Target, heme oxygenase (staphylobilin-producing): MYLTINRFKVRPGQEAAFEEIWQNRESKLPDMDGFVEFHLFRGATTEEATIYLSHTLWRDKAAFDGWAKSQNFRGSHKGVRDHGTIYLGPPELEIYDSVQRISAKG

Starting nanobody, numbered sequentially along its chain: EVQLVESGGGLVQPGRSLTLSCAASGFTGIIYSVGWYRQAPGKQRELVAAITFDLIAYADSVKGRFTISRDNAKNSIYLQMNSLRPEDTALYYCAAIEVTGYRLIKYWGQGTQVTVSS

This is the structural model for those sequences.
Amino acid sequence: MYLTINRFKVRPGQEAAFEEIWQNRESKLPDMDGFVEFHLFRGATTEEATIYLSHTLWRDKAAFDGWAKSQNFRGSHKGVRDHGTIYLGPPELEIYDSVQRISAKG
Amino acid sequence: EVQLVESGGGLVQPGRSLTLSCAASGFTGIIYSVGWYRQAPGKQRELVAAITFDLIAYADSVKGRFTISRDNAKNSIYLQMNSLRPEDTALYYCAAIEVTGYRLIKYWGQGTQVTVSS
């Protein structure tokens, strides 16, 4: 499995605004081939930031590539999102391969 | 080979505008992020603006004055800089992050000098 994480640095006091945007958006992830699951995690709050992780699990790299290519077709001068009052900077992308998976008994 | 080539820098008076351009070529993977960074003499390189899959981000010092944009058909990234100030004087770098397999590869251009001075 192929895991992608985006690490967001959210300005202190902007947590509710961040969560509202992400919770209310229309996601195409459920429709993507090879999508497994998505979680948005809220981490610790410091004086500098509240850290959020978007945790997206894909069956394989090819599934992620398919989704990523669909995002790159936004080549218009329209539809640009600026949330500068919420974020301290761009998210940082991290990529992991699954080497062990243990699930709860169903 | 991946190349990022900046242009459009120069000497300008305070309050004027400049547009920086970055011609990108040679990418074979997914481009996660494109952006502009700057480094003033004696300072660390800092983010100016970036476009990612999810958002556009600006440094606080340039919000409302600078605008980043991307033309995917031309593989070009632009930075419109309005109301320039002496503190905007810096070497401006185009940057991109490519996803190739399990690797994130960051590429830098050579930089273009912007000098804001009377």

All structures and outcomes here came from computation, and none from an experiment.

## Step 1: Position 104

The L104Y variant was predicted to bind the target far worse than the running best, which was still the starting design. In the binder's CDR3, Leu104 had rested against the target's Leu93 and Ile95. With tyrosine there, the nanobody could not be placed reliably, so there were no new contacts to inspect. Perhaps the larger, polar-tipped ring did not fit that aliphatic patch.

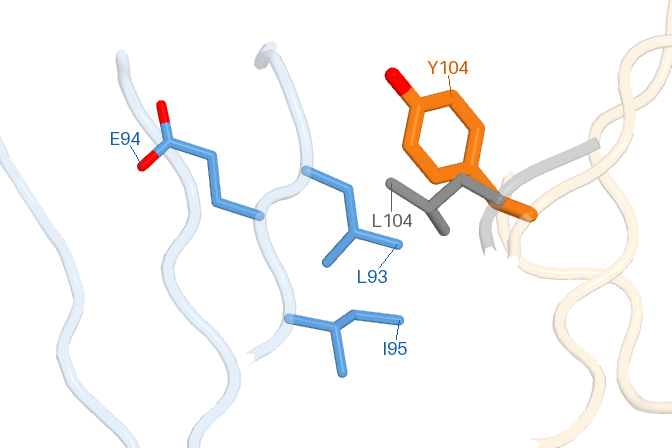
L104Y beside target Leu93, Glu94 and Ile95, with the old side chain in gray, the new in orange and target residues in blue. In every panel, a dashed line is a polar contact in that particular model; the description keeps to bonds found in a majority of the models.

## Step 2: Position 102

With Y102W, binding was expected to stay level with the running best. Tyr102 in CDR3 had touched the target's Tyr2, Ile95 and Asp97, and tryptophan kept these while reaching Tyr96 as well. The extra aromatic surface apparently brought no net benefit, and tyrosine stayed.

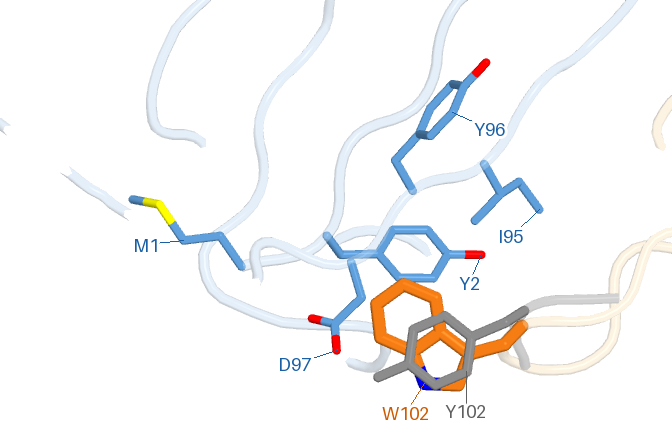
Y102W among target Tyr2, Ile95, Tyr96 and Asp97.

## Step 3: Position 31

I31T was expected to leave the strength of the complex unchanged. Isoleucine and threonine at this CDR1 position each only grazed the target's Asn72, which probably explained why a smaller, more polar side chain mattered so little. The mutation was not kept.

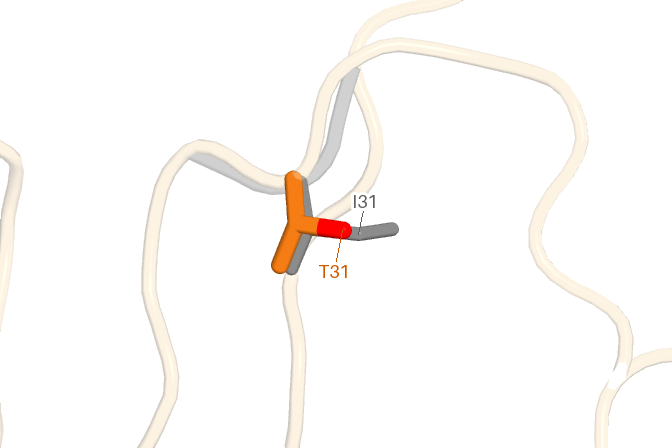
I31T, with no target residue near enough to be drawn.

## Step 4: Positions 32 and 50

The Y32W+A50H variant was modelled to be about as good a binder as the running best. Tyr32 in CDR1 had hydrogen-bonded to the target's Asn6 and Pro91 backbone and leaned on Leu93. Tryptophan gave up those bonds but lay against Asn6, Phe64, Trp67 and Leu93, so broader packing may have compensated. In CDR2, histidine met the target's Pro90 just as alanine had. Neither mutation went forward.

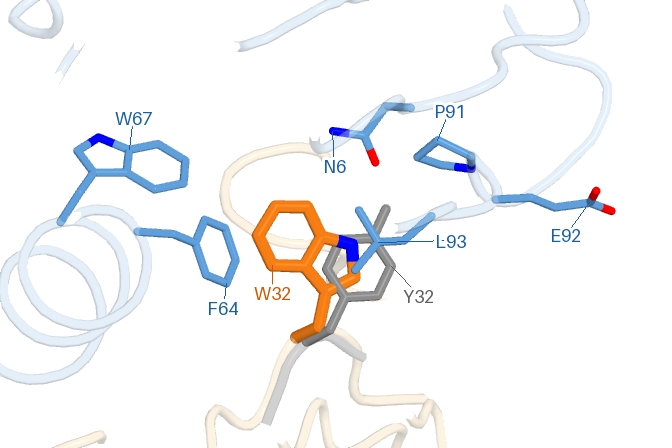
Y32W near target Asn6, Phe64, Trp67, Pro91 and Leu93.

## Step 5: Position 32

Once Y32L was introduced, predicted binding fell far below the running best. Where tyrosine had engaged the target's Asn6, Pro91 and Leu93, the leucine variant gave no trustworthy arrangement of the complex. Since tryptophan had been tolerated without tyrosine's hydrogen bonds, albeit alongside A50H, the likelier need here was a large aromatic ring. Tyr32 remained.

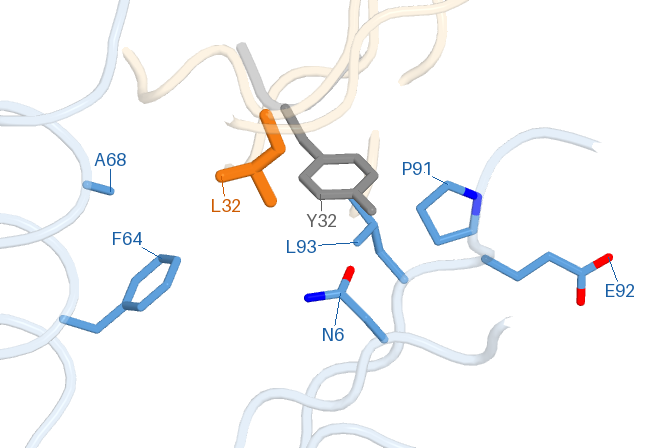
Y32L near target Asn6, Phe64, Pro91 and Leu93.

## Step 6: Position 53

F53Y was expected to make the complex neither stronger nor weaker. Phe53 in CDR2 had lain against the target's Trp67, Ala68 and Gln71, whereas tyrosine held on to Trp67 alone. Meanwhile, the binder's Tyr32 gained a hydrogen bond to the backbone of target Leu93. Gains and losses may have cancelled, and the starting design remained the running best.

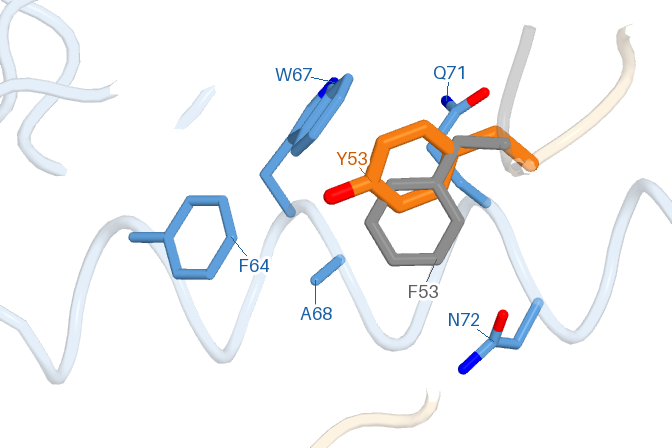
F53Y beside target Trp67, Ala68 and Gln71.

## Step 7: Position 57

The A57Y variant was predicted to be a better binder than the running best. Ala57 in CDR2 had touched Gly89 and Pro90 in a target loop, and tyrosine extended that contact to Leu88. Aromatic rings lie well against proline and the exposed backbone around glycine, a plausible source of the gain. The target's Asp82 also exchanged its contact with binder Tyr58 for a salt bridge with binder Lys63. A57Y was carried forward.

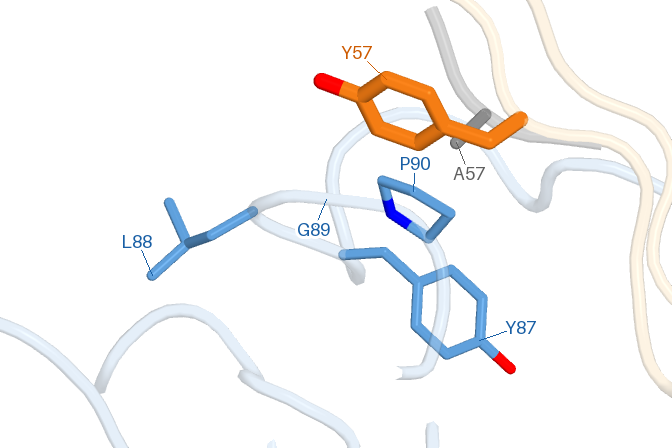
A57Y alongside target Tyr87, Leu88, Gly89 and Pro90.

## Step 8: Positions 54 and 57

With D54F+Y57H, computed binding stayed level with the new running best. There, Asp54 in CDR2 hydrogen-bonded to the target's Asn6 and touched Phe8 and Trp22. Phenylalanine traded the bond for packing against those residues and Trp67. Histidine at 57 covered the same loop residues as tyrosine, though the salt bridge from binder Lys63 disappeared. The separate effects could not be untangled, and the pair was set aside.

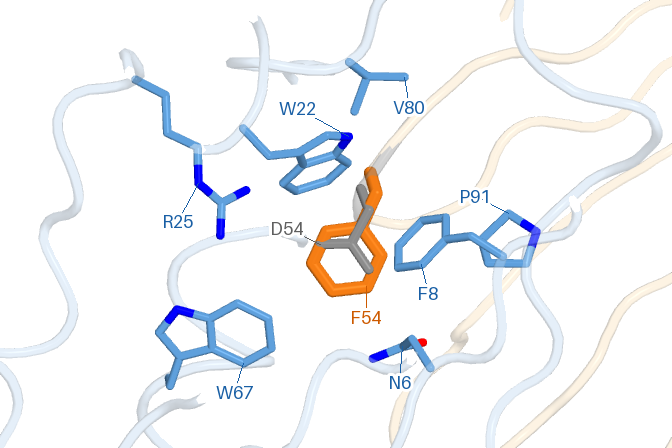
D54F among target Asn6, Phe8, Trp22 and Trp67.

## Step 9: Position 102

Y102I was expected to strengthen the complex. Isoleucine retained the contacts with the target's Ile95, Tyr96 and Asp97 while losing tyrosine's contact with Tyr2 and its hydrogen bond to Asp97. The contacts alone therefore did not explain the gain, although a compact, branched side chain may have sat more comfortably on this strand. Y102I joined A57Y in the running best.

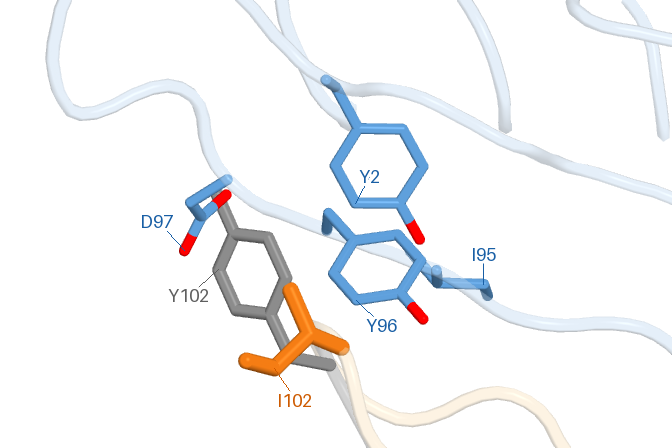
Y102I beside target Tyr2, Ile95, Tyr96 and Asp97.

## Step 10: Positions 55 and 101

The L55P+G101L variant was modelled as a worse binder than the running best. Leu55 in CDR2 had nestled among the target's Phe8, Tyr87 and Pro91, and proline no longer reached Phe8. The neighbouring binder Asp54 also lost its hold on Asn6 and Phe8. In CDR3, leucine preserved Gly101's backbone hydrogen bond to target Tyr2 and added contact with Lys61. Either introducing proline or removing glycine could have strained a loop, and both mutations were dropped.

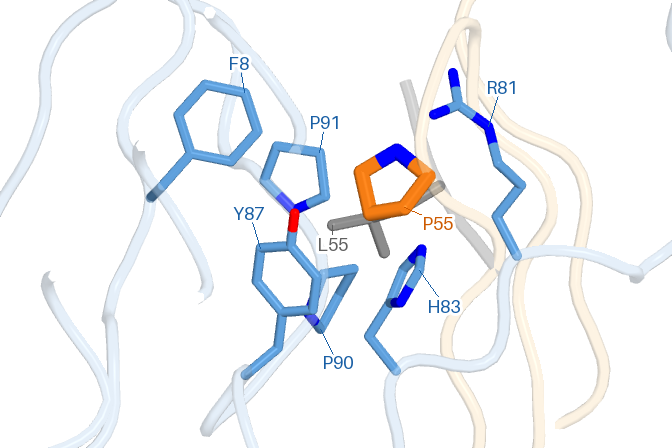
L55P near target Phe8, Tyr87 and Pro91.

## Step 11: Positions 56 and 99

Once I56Q+V99I was in place, binding was expected to match the running best. Glutamine in CDR2 settled against the target's Val80, which Ile56 had only brushed. In CDR3, isoleucine added the target's Phe64 and Leu93 to Val99's contact with Ile95, while binder Ile102 slipped away from Asp97. Wider contact brought no evident advantage, and neither mutation was retained.

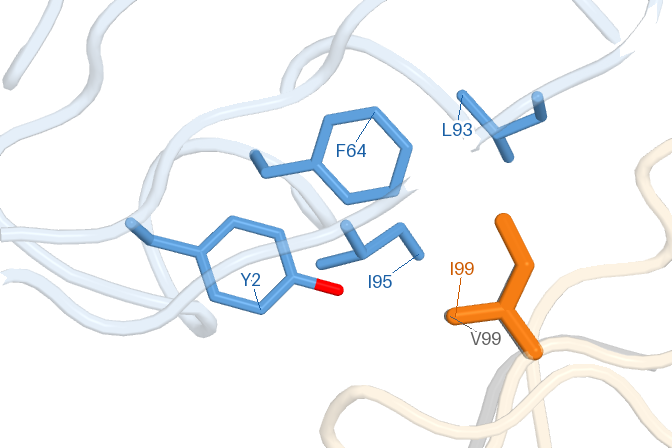
V99I among target Tyr2, Phe64, Leu93 and Ile95.

## Step 12: Position 102

I102V was predicted to leave the complex about as strong as before. Valine reached the same target residues, Ile95, Tyr96 and Asp97, despite being a carbon smaller. That fitted the idea that a compact, branched hydrophobic residue was enough here. The running best kept isoleucine.

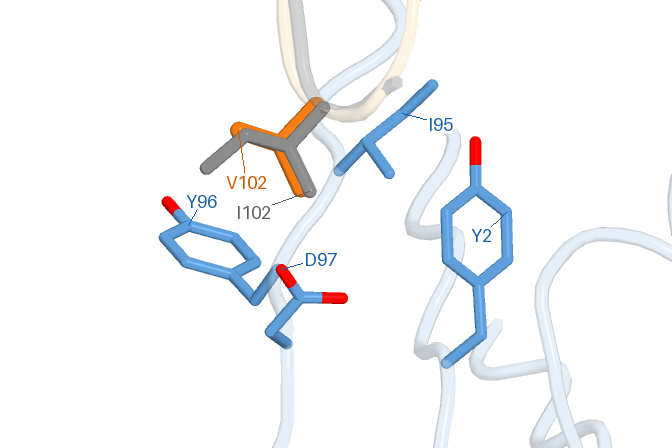
I102V beside target Ile95, Tyr96 and Asp97.

## Step 13: Positions 55 and 101

The L55I+G101N variant was computed to bind less well than the running best. Isoleucine still met the target's Phe8, Tyr87 and Pro91, and asparagine kept the backbone bond to Tyr2, so the direct contacts offered no explanation. As in step 10, however, binder Asp54 lost Asn6 and Phe8, and binder Ile102 lost Tyr96. Both steps altered the same positions, leaving the cause unresolved. The pair was discarded.

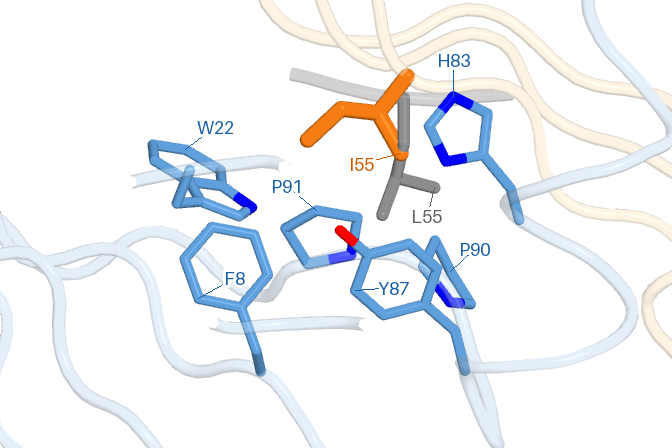
L55I near target Phe8, Trp22, Tyr87 and Pro91.

## Step 14: Positions 31 and 55

With I31V+L55I, binding was expected to increase over the running best. The nanobody shifted on the target, and Ile55 reached Trp22 in addition to Phe8, Tyr87 and Pro91. Residue 31 stayed peripheral, skimming the target's Phe73 instead of Asn72. The binder's Ile51 now touched Arg74, and its Phe53 left Ala68 and gained Asn6 and Phe73. Binder Tyr32 and Asp54 gave up their hydrogen bonds to Asn6.

Both mutations were carried forward, and neither could take sole credit. The contrast with step 13 cast suspicion on replacing Gly101, without proving it harmful.

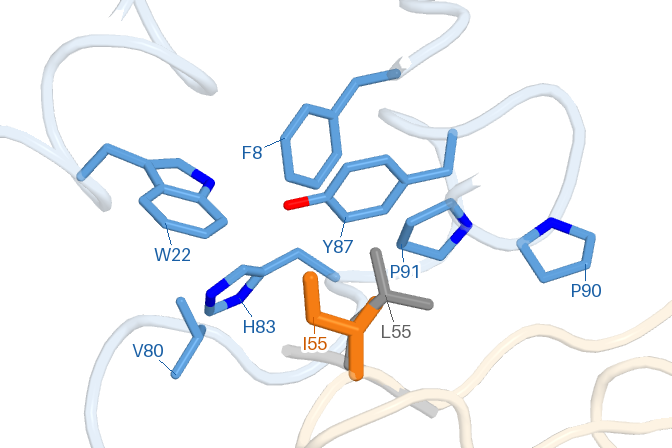
L55I among target Phe8, Trp22, Val80, Tyr87 and Pro91.

## Step 15: Position 54

D54L was expected to weaken the complex. In the shifted arrangement, Asp54 hydrogen-bonded to the backbone of the target's Arg74, Gly75, Ser76 and His77. A leucine side chain could make no such bonds, and it lay instead against Asn6, Phe8, Trp22 and Pro91. Phenylalanine had been tolerated in step 8, but before the shift, which suggested that the carboxylate became valuable once it held this loop. Aspartate stayed.

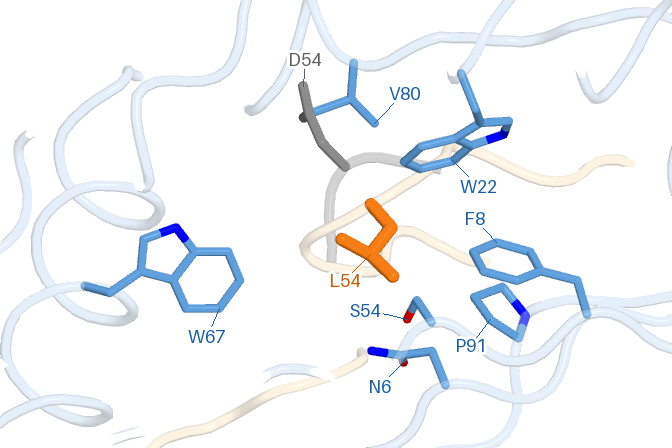
D54L among target Asn6, Phe8, Trp22 and Pro91.

## Step 16: Positions 57 and 104

The Y57F+L104N variant was predicted to be a poorer binder than the running best. Phenylalanine preserved tyrosine's packing along the target loop from Tyr87 to Pro90. Asparagine, however, replaced Leu104's hydrophobic contact with target Leu93 and Ile95 by a hydrogen bond to the Leu93 backbone. Together with step 1, this made position 104 the likelier cause, though L104N was not tested alone. Neither mutation was kept.

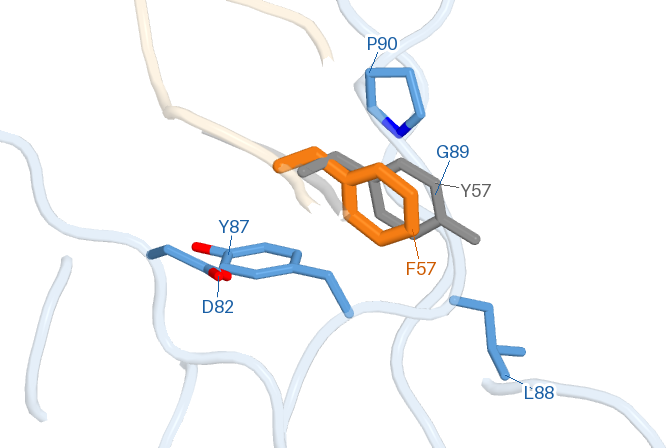
Y57F alongside target Tyr87, Leu88, Gly89 and Pro90.

## Step 17: Position 55

Once I55R was introduced, predicted binding dropped far below the running best. Of isoleucine's partners on the target, arginine retained only Trp22, losing Phe8, Tyr87 and Pro91. The binder's Ile51 also parted from Arg74. A long, charged side chain was probably costly to bury in this largely hydrophobic pocket, and Ile55 remained.

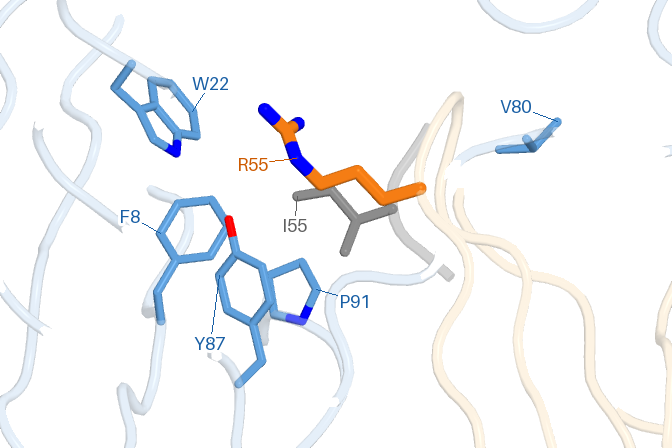
I55R near target Phe8, Trp22, Tyr87 and Pro91.

## Step 18: Position 56

I56L was expected to make little difference to the strength of the complex. Leucine kept isoleucine's contact with the target's Gly75 and added Arg81. Given the earlier tolerance of glutamine, this position seemed fairly permissive. The running best was unchanged.

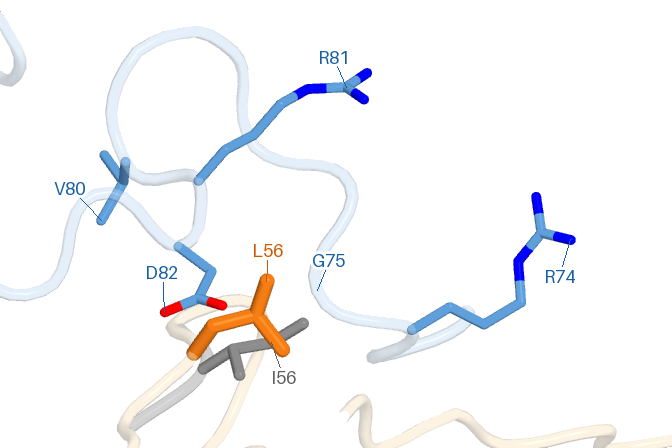
I56L beside target Arg74, Gly75, Val80 and Arg81.

## Step 19: Position 53

The F53M variant was modelled to bind more weakly than the running best. Phe53 had been surrounded by the target's Asn6, Phe64, Trp67, Phe73 and Leu93. Methionine lay against Trp67, Ala68 and Gln71 as the nanobody moved, and binder Asp54 lost its bonds to the backbone of Arg74 and Gly75. Since tyrosine had been tolerated earlier, an aromatic ring probably helped seat CDR2. Phenylalanine was retained.

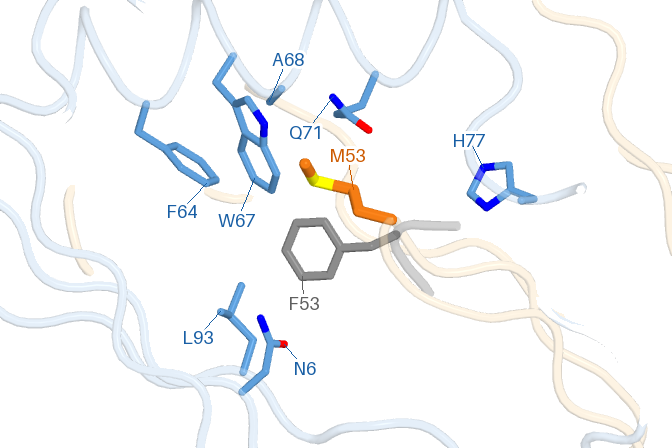
F53M among target Asn6, Phe64, Trp67, Ala68, Gln71 and Leu93.

## What the predictions favored

The best design overall came from step 14: EVQLVESGGGLVQPGRSLTLSCAASGFTGIVYSVGWYRQAPGKQRELVAAITFDIIYYADSVKGRFTISRDNAKNSIYLQMNSLRPEDTALYYCAAIEVTGIRLIKYWGQGTQVTVSS

It carried I31V+L55I+A57Y+Y102I and was predicted to bind far better than the start, with a confidently modelled interface.

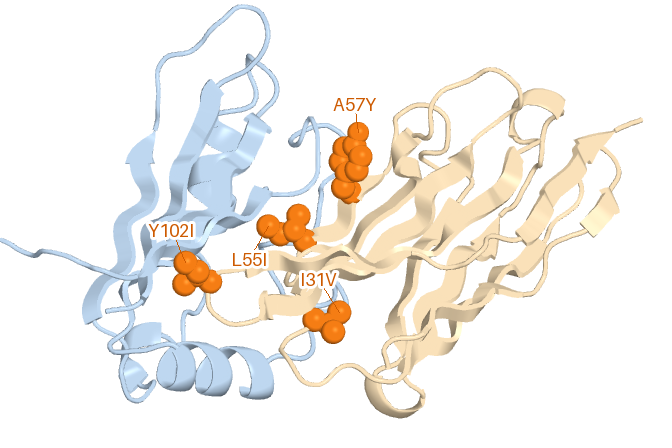
The whole final complex, with the target in pale blue, the binder in pale orange and side chains that differ from the start as orange spheres.

The predictions favored a largely hydrophobic interface centred on the binder's CDR2. They preferred an aromatic ring at 53 against the target's Phe64, Trp67 and Phe73, and an aliphatic residue at 55 among Phe8, Trp22, Tyr87 and Pro91. Between these, aspartate at 54 suited the target backbone from Arg74 to His77, while tyrosine at 57 covered the loop from Tyr87 to Pro90.

Elsewhere on the binder, they favored a large aromatic at 32, leucine at 104 against the target's Leu93 and Ile95, and isoleucine or valine at 102 along the same strand. Glycine was the safer choice at 101, although it was never changed alone, and positions 31 and 56 appeared to allow some freedom.

The predictions argued against arginine at 55, giving up the rings at 32 or 53, tyrosine at 104, and a hydrophobic replacement for Asp54 once it held the target loop. Proline at 55 and asparagine at 104 were also suspect, on evidence from paired mutations. Extra contact often brought no predicted gain, and matching each side chain's shape and polarity to its patch of target seemed to matter more.